Student: The target is a transcriptional regulator with this sequence: MDTTDGPCGLDVSLKVIGGKWKPLILYHIQDGPTRFSQVKQRVAGISEKVLIQQLRELVAMDVLIRRDHQRVPPMVDYALTPFGKTLVEALQPLCEWGTQNRAHVAATLAAASG

The starting antibody Fv is: VH: EVQLQQSGPELVQPGASVKISCKTSGYTFTDLLIHWVKQSHGKSLEWIGGINAGRGHASYKQSFKDKATLTVDKSSSTAYMELNSLTSEDSAVYYCATGLLDYWGQGTLVTVSA VL: DILLTQSPAILSVSPGERVSFSCRASQSIKTNLHWFQQRINGSPRLLIEYASRSASGIPSRFSGSGSGTDFTLTINSVESEDIADYYCQQDKSYPLTFGSGTKLEIK

Predicted complex (target, then binder):
């Protein structure tokens, strides 16, 4: 990608955070190392199978690092890498926009269904 | 116990390069994120960069991008930092630490003298 | 870069006294603030993580508080072994940054 005349980087960003699960997972990991069970509990509606796959993909993209504490029963957590923290920082304006527009979006979605 | 054992002190000439090692034990190396930190005499601690030991992906503070190179050797569970084009301003103690800064190496003194 | 300002530069107290260390961030870092102890010729040692959570093996006389931009490390009853430099560090965003430190001296 040419840094002087490159195309819009949004498509690159969406390759990393595309779908509804990855941004939500990152939101719930952003404040420090988080166990698998805690992520599962915090991300409403995600199945264990889907969460395993989403986390595997985020680790593969160097957004998360998986830590195995080598205990019985198993204790594994996930933390943001330096690269992952830059991504989470880039998501903050979008999170703020969503918060500021929650009522408007809710009304719009209700009208569209209605 | 995660243990990080660093290579010994270095006395080097200006313009030379030095490569500091950080051998880890007590944890799966490829699950580690390793940070490097500089502490100049009479000054605070300064983050240089970090490397994902499993992926080999390094991130750097901007001021160190042309000074430091972070690498790993998975077969020996060892992280490395190479400092190039040394000047007296590079004389410092250099630490490696795990990604939560919870386990630290003993430090490696680098002295750059004429 | 997030600047961490520690004050004062030097604290000089008698054994048994309560002492507090101040760290102020240049922007909100929520609770992503950690405290370290470094004795002479030693490596940094994690004391408090995430503003208020004691690291493993840390004496109960050490505690931390604060959120946002203002953070405090407290030693309830200073002991002679607490002679050291104390640093705050943030990991809210990269680059990771450290405060300039506060030296604790015991009279």
């Amino acid at each position: 990608m040419d840094t002087t005349d490159g195309p819009c980087g949004l498509d690159v960003s969406l390759k990393v955070i595309g779908g509804k699960w990855k941004p939500l997972i990152l939101y719930h990991i952003q404040d420090g190392p988080t166990r698998f069970s805690q992520v599962k509990q915090r991300v409403a509606g995600i199945s264990e199978k889907v969460l395993i796959q989403q986390l595997r993909e985020l680790v593969a993209m160097d957004v998360l690092i998986r830590r195995d504490h080598q205990r019985v029963p198993p204790m594994v957590d996930y933390a943001l890498t330096p690269f992952g923290k830059t991504l989470v920082e880039a998501l903050q304006p979008l999170c703020e926009w969503g918060t500021q527009n929650r009522a408007h979006v809710a009304a719009t979605l209700a009208a569209a269904s209605g | 116990e995660v243990q990080l054992q660093q290579s010994g002190p270095e006395l080097v000439q200006p313009g030379a390069s030095v490569k500091i090692s950080c051998k880890t034990s007590g944890y799966t190396f490829t699950d580690l994120l390793i940070h490097w930190v500089k502490q100049s005499h009479g000054k605070s601690l300064e983050w240089i960069g970090g490397i994902n030991a499993g992926r080999g992906h390094a991130s750097y503070k901007q001021s160190f991008k042309d000074k430091a190179t972070l690498t790993v050797d998975k077969s020996s569970s060892t992280a490395y930092m190479e400092l190039n084009s040394l000047t007296s301003e590079d004389s410092a103690v250099y630490y490696c630490a795990t990604g939560l800064l919870d386990y630290w190496g003993q430090g490696t003194l680098v002295t750059v003298s004429a | 870069d997030i600047l961490l300002t520690q004050s004062p530069a030097i604290l000089s107290v008698s054994p048994g006294e309560r002492v507090s260390f101040s760290c102020r961030a240049s922007q909100s870092i929520k609770t992503n603030l950690h405290w370290f102890q470094q004795r002479i010729n030693g490596s940094p040692r994690l004391l408090i993580e995430y503003a208020s959570r004691s690291a493993s093996g840390i004496p109960s006389r050490f505690s931390g508080s604060g959120s946002g931009t203002d953070f405090t490390l407290t030693i309830n009853s200073v002991e002679s072994e607490d002679i050291a430099d104390y640093y705050c560090q943030q990991d809210k965003s990269y680059p990771l940054t450290f405060g300039s430190g506060t030296k604790l001296e015991i009279k």

Tutor: Every structure and change in binding discussed here is a prediction, not a measurement.

Student: Numbering each chain sequentially, what do light-chain Asp91Glu and Tyr94Asp do in the first round?

Tutor: The calculation strongly disfavors them. Light-chain Asp91 forms a salt bridge with target Lys85, while Tyr94 rests against target Pro82 and Lys85. The variant cannot be placed reliably, so its contacts are unknown, and neither change can be singled out.

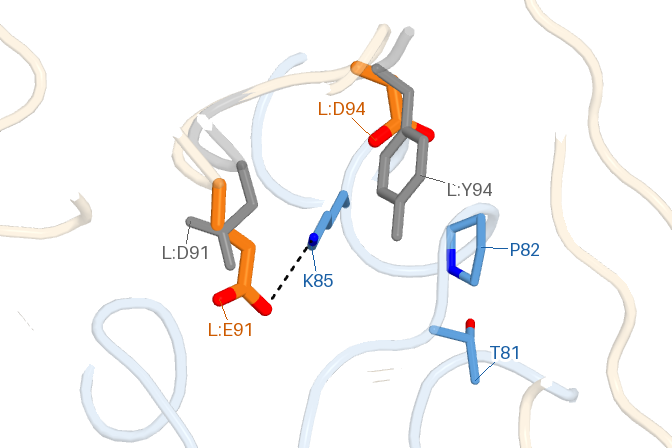
Light-chain Asp91Glu and Tyr94Asp, with old side chains gray, new ones orange, and target Thr81, Pro82 and Lys85 blue. These views use one predicted model apiece and draw its polar contacts as dashes; the text counts only contacts that most of the models share.

Student: What about heavy-chain Arg55Trp?

Tutor: The calculation has no preference, so the starting design remains our template. Tryptophan keeps arginine's contact with target Ala60, hydrogen-bonds to its backbone and reaches target Asp62. Heavy-chain His57 stops packing against Asp62, perhaps offsetting those gains.

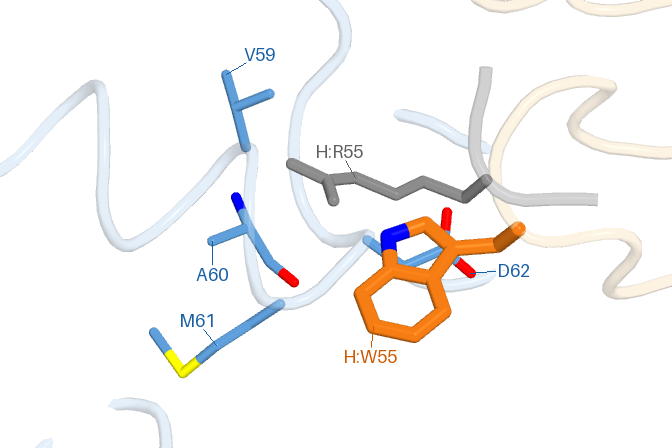
Heavy-chain Arg55Trp beside target Ala60 and Asp62.

Student: And heavy-chain Leu33Phe?

Tutor: It is heavily disfavored. Leucine lies against target Pro82, whereas the phenylalanine variant has no dependable docked arrangement. The ring may be too bulky here, but there are no contacts to confirm that.

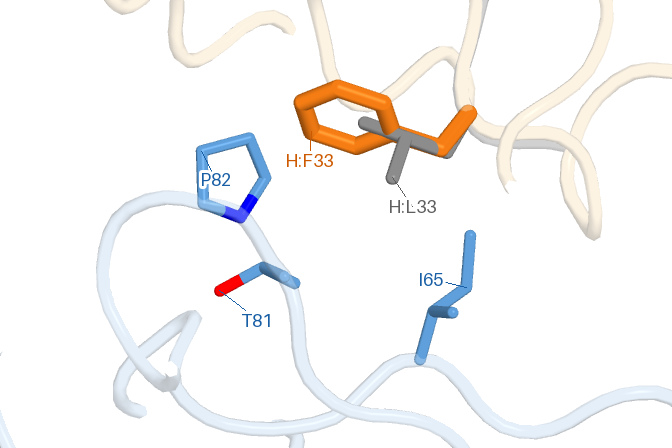
Heavy-chain Leu33Phe with target Ile65, Thr81 and Pro82.

Student: How does light-chain Asp91Trp fare?

Tutor: It is favored by the calculation and joins the template. The salt bridge to target Lys85 goes, but the backbone hydrogen bond stays. The indole lies against target Ile65, Thr81 and Pro82 and hydrogen-bonds to the backbone of Leu80, plausibly suiting a nonpolar patch with a polar edge. The antibody also shifts: light-chain Glu49 pairs with target Arg67, and light-chain Arg53 bonds to the backbone of target Asp31, while heavy-chain His57 leaves target Asp62.

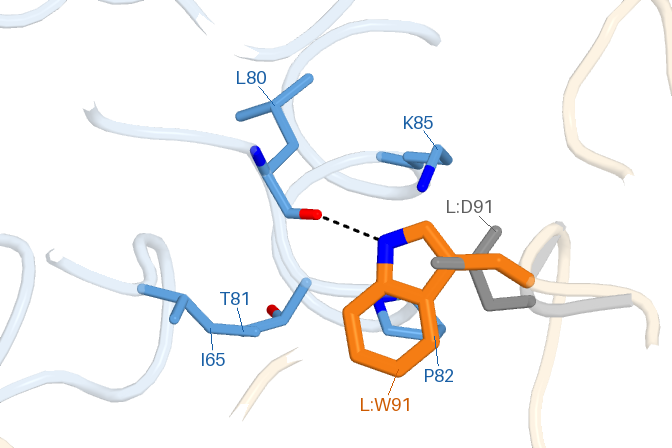
Light-chain Asp91Trp with target Ile65, Leu80, Pro82 and Lys85, the old binder superimposed on the new pose.

Student: What happens with heavy-chain Gly99Tyr and Leu100Arg?

Tutor: The pair is strongly disfavored. Tyrosine covers target Ile65, Arg66 and Arg67, where glycine only grazes Ile65. Arginine gains a salt bridge with target Asp77, but replaces leucine's packing against Ile65 and Arg67 with a positive charge near Arg67. Light-chain Trp91 loses Ile65 too. Repulsion or crowding could be responsible.

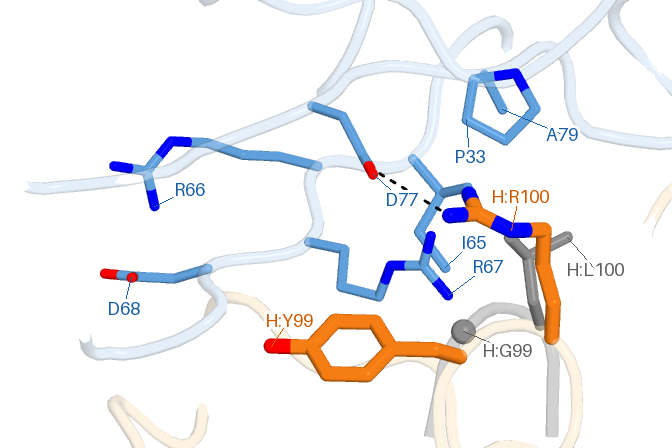
Heavy-chain Gly99Tyr and Leu100Arg among target Ile65, Arg66, Arg67 and Asp77.

Student: Suppose we combine heavy-chain His57Tyr with light-chain Trp91Tyr?

Tutor: That is neither favored nor disfavored, and the template stands. Neither residue at heavy-chain 57 holds a steady contact. Light-chain Tyr91 keeps target Ile65 and Pro82 but gives up Thr81 and the Leu80 bond. Gains elsewhere, including a hydrogen bond from light-chain Asn32 to target Lys85, may compensate.

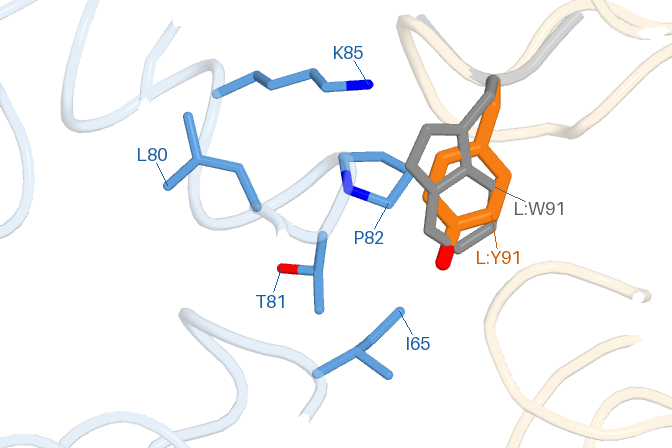
Light-chain Trp91Tyr near target Ile65, Leu80, Pro82 and Lys85.

Student: And heavy-chain His57Tyr with light-chain Trp91Asp?

Tutor: The calculation disfavors this round. Aspartate retains only the backbone bond to target Lys85. The antibody shifts, bringing heavy-chain Tyr57 against target Asp62 but separating light-chain Glu49 from target Arg67. Since the previous round also includes His57Tyr, the comparison points to losing the ring at light-chain 91.

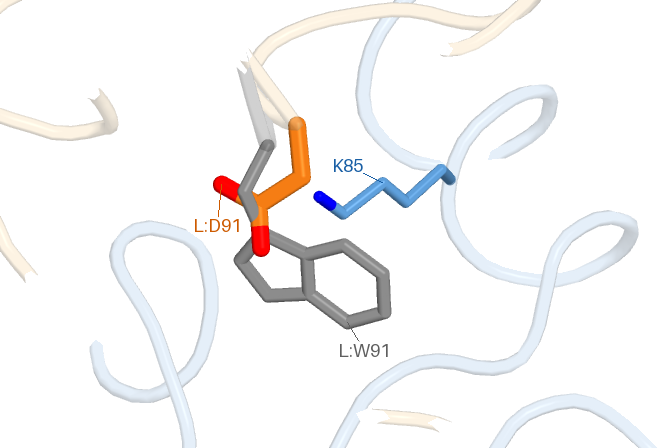
Light-chain Trp91Asp beside target Lys85, with the old binder overlaid on the new pose.

Student: What does light-chain Glu49Tyr do?

Tutor: It is disfavored, so glutamate stays. This framework position trades its salt bridge with target Arg67 for packing against Pro33 and Arg67. An opposite charge seems more valuable here than an aromatic surface.

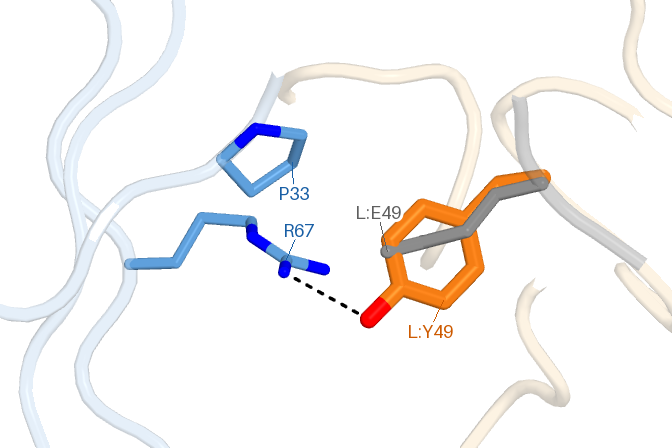
Light-chain Glu49Tyr with target Pro33 and Arg67.

Student: How about heavy-chain Gly99Asn with light-chain Asn32Asp?

Tutor: The calculation favors the pair, and both enter the template. Heavy-chain Asn99 settles against target Ile65, which glycine scarcely reaches. Light-chain Asp32 keeps asparagine's contact with target Lys85 and adds a salt bridge, giving that lysine an acidic partner again. Either gain could matter, and this round cannot separate them.

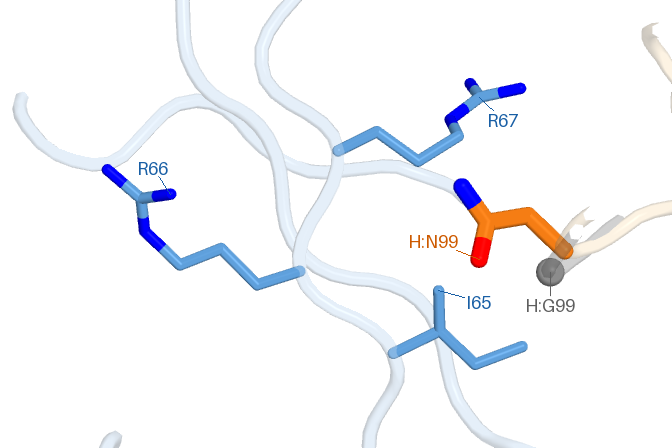
Heavy-chain Gly99Asn beside target Ile65, Arg66 and Arg67.

Student: What comes of heavy-chain Asn52Met and Asp102Val?

Tutor: They are disfavored by a wide margin. Methionine touches target Asp62 without asparagine's hydrogen bond, and valine forfeits aspartate's salt bridge with target Arg67. Bonds from the heavy-chain backbone to target Gln70 also disappear, as does the contact between heavy-chain Asn99 and target Ile65. Depriving charged residues of polar partners is probably costly, though each change's share is unknown.

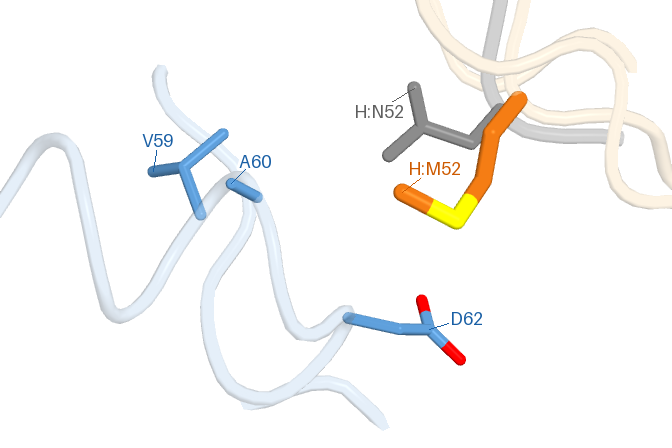
Heavy-chain Asn52Met near target Val59, Ala60 and Asp62.

Student: And heavy-chain Gly26Leu with light-chain Arg53Ala?

Tutor: The calculation is indifferent, so neither is kept. The backbone bond from heavy-chain 26 to target Gln70 is lost, along with arginine's bonds to the backbone of target Asp31 and Pro33. The contacts do not explain why this costs so little.

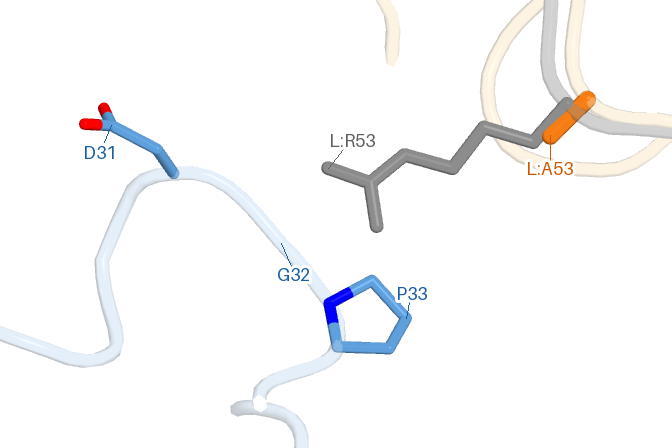
Light-chain Arg53Ala with target Asp31, Gly32 and Pro33.

Student: What about light-chain Arg53Lys alone?

Tutor: It comes out level with the template, which stays. Lysine preserves the charge but loses those backbone bonds, merely brushing target Pro33. That suggests the bonds contribute little.

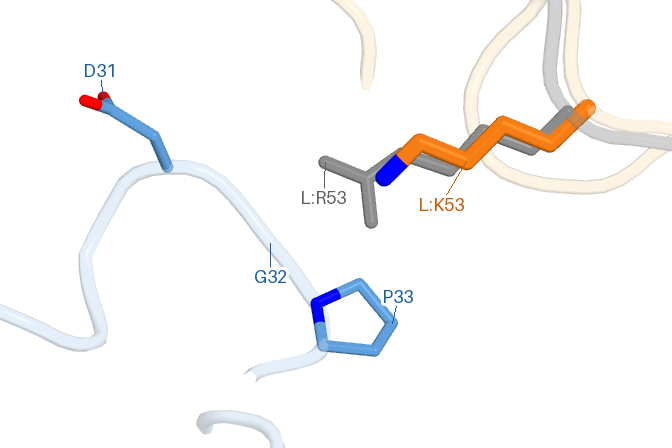
Light-chain Arg53Lys beside target Asp31, Gly32 and Pro33.

Student: And light-chain Arg53Tyr?

Tutor: Again the calculation leans neither way, and arginine remains. Tyrosine makes no lasting target contact. With small, charged and aromatic replacements all tolerated, arginine's bonds may be worth little more than bonds to water.

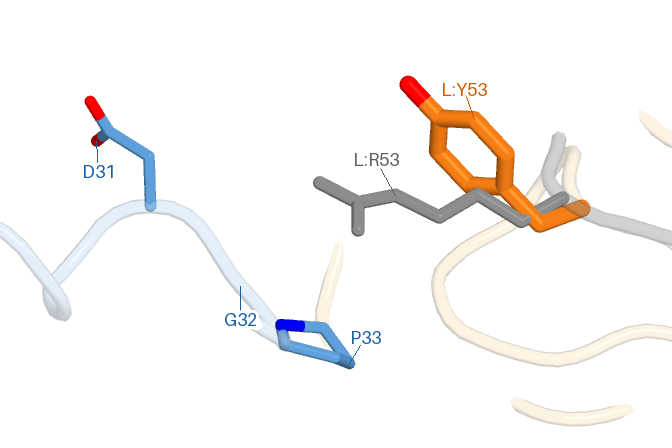
Light-chain Arg53Tyr shown with target Asp31, Gly32 and Pro33.

Student: How do light-chain Glu49Arg and Leu96Asn fare?

Tutor: The calculation sharply disfavors them. The salt bridge with target Arg67 gives way to neighboring positive charges, and asparagine loses leucine's faint touch on target Pro82. The antibody moves, parting heavy-chain Asp31 from target Arg66 and heavy-chain Leu100 from Arg67. A need for negative charge at light-chain 49 would fit Glu49Tyr too, although Leu96Asn may contribute.

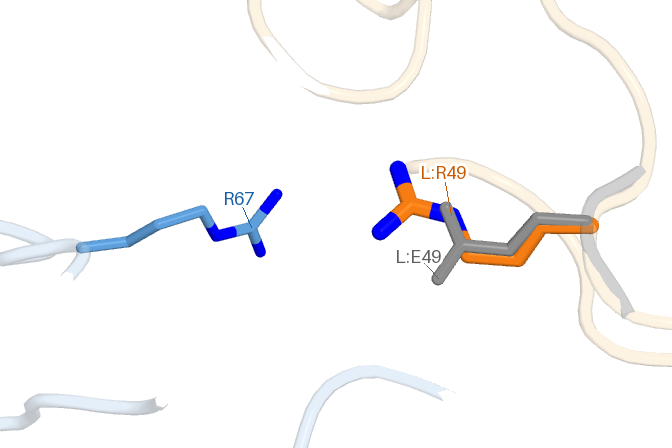
Light-chain Glu49Arg near target Arg67, with the old binder aligned to the new pose.

Student: What does heavy-chain Tyr27His give?

Tutor: There is no clear preference, so tyrosine stays. It lies against target Asp68 and hydrogen-bonds to its backbone, whereas histidine only skims target Gln70. The Asp68 contacts appear dispensable.

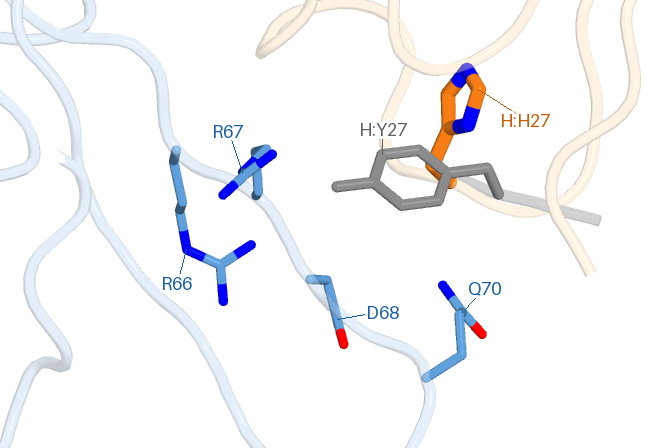
Heavy-chain Tyr27His with target Asp68 and Gln70.

Student: And light-chain Trp91Phe with Ser93Thr?

Tutor: This pair is disfavored by the calculation. Phenylalanine loses tryptophan's hydrogen bonds and its contact with target Ile65, hardly reaching Pro82 and Lys85. Heavy-chain Leu100 also comes away from target Arg67. Threonine, like serine, just grazes Pro82, so Trp91Phe is the likelier cause, though it is not tested alone.

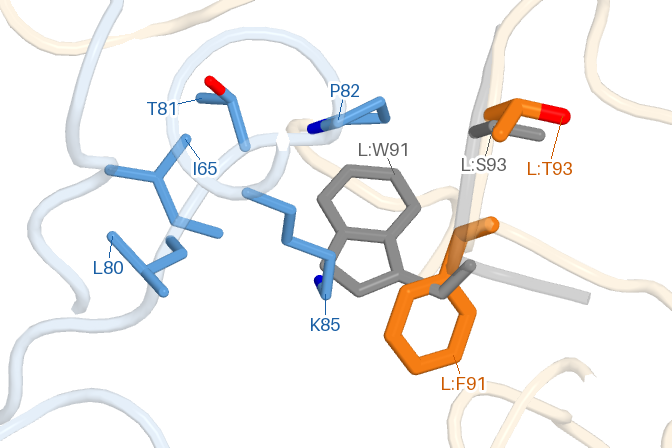
Light-chain Trp91Phe and Ser93Thr near target Ile65, Leu80, Pro82 and Lys85.

Student: Which design comes out best overall?

Tutor: The one carrying light-chain Asp91Trp and Asn32Asp with heavy-chain Gly99Asn. The calculation strongly favors it over the start, with moderate confidence in its modelled interface.

Its sequence is: VH: EVQLQQSGPELVQPGASVKISCKTSGYTFTDLLIHWVKQSHGKSLEWIGGINAGRGHASYKQSFKDKATLTVDKSSSTAYMELNSLTSEDSAVYYCATNLLDYWGQGTLVTVSA VL: DILLTQSPAILSVSPGERVSFSCRASQSIKTDLHWFQQRINGSPRLLIEYASRSASGIPSRFSGSGSGTDFTLTINSVESEDIADYYCQQWKSYPLTFGSGTKLEIK

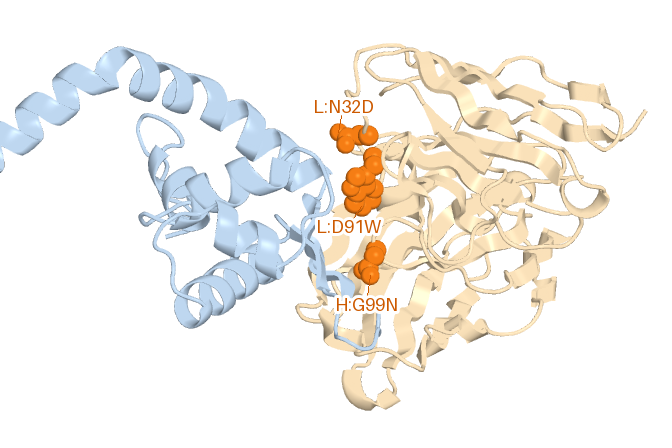
The whole final complex, with the target pale blue, the binder pale orange and side chains that differ from the start as orange spheres.

Student: So what does this target want from a binder?

Tutor: The predictions favor a large aromatic with a polar group at light-chain 91, covering target Ile65 and Pro82. Tryptophan has the clearest support, while tyrosine holds level in a paired change. Nearby, they favor moderate bulk, as in heavy-chain Leu33, Asn99 and Leu100.

Around that patch, they favor acids facing the target's basic residues: light-chain Glu49 and heavy-chain Asp102 at Arg67, and light-chain Asp32 at Lys85. The preferred design also keeps polar heavy-chain Asn52 at target Asp62 and aromatic light-chain Tyr94 on target Pro82. Among these surrounding positions, only Glu49 is tested alone. Heavy-chain 27 and 55 and light-chain 53 look more forgiving.

The predictions argue against phenylalanine at heavy-chain 33 and, from paired changes, against aspartate or phenylalanine at light-chain 91, positive charge beside target Arg67, and nonpolar replacements for the polar partners of target Asp62 and Arg67.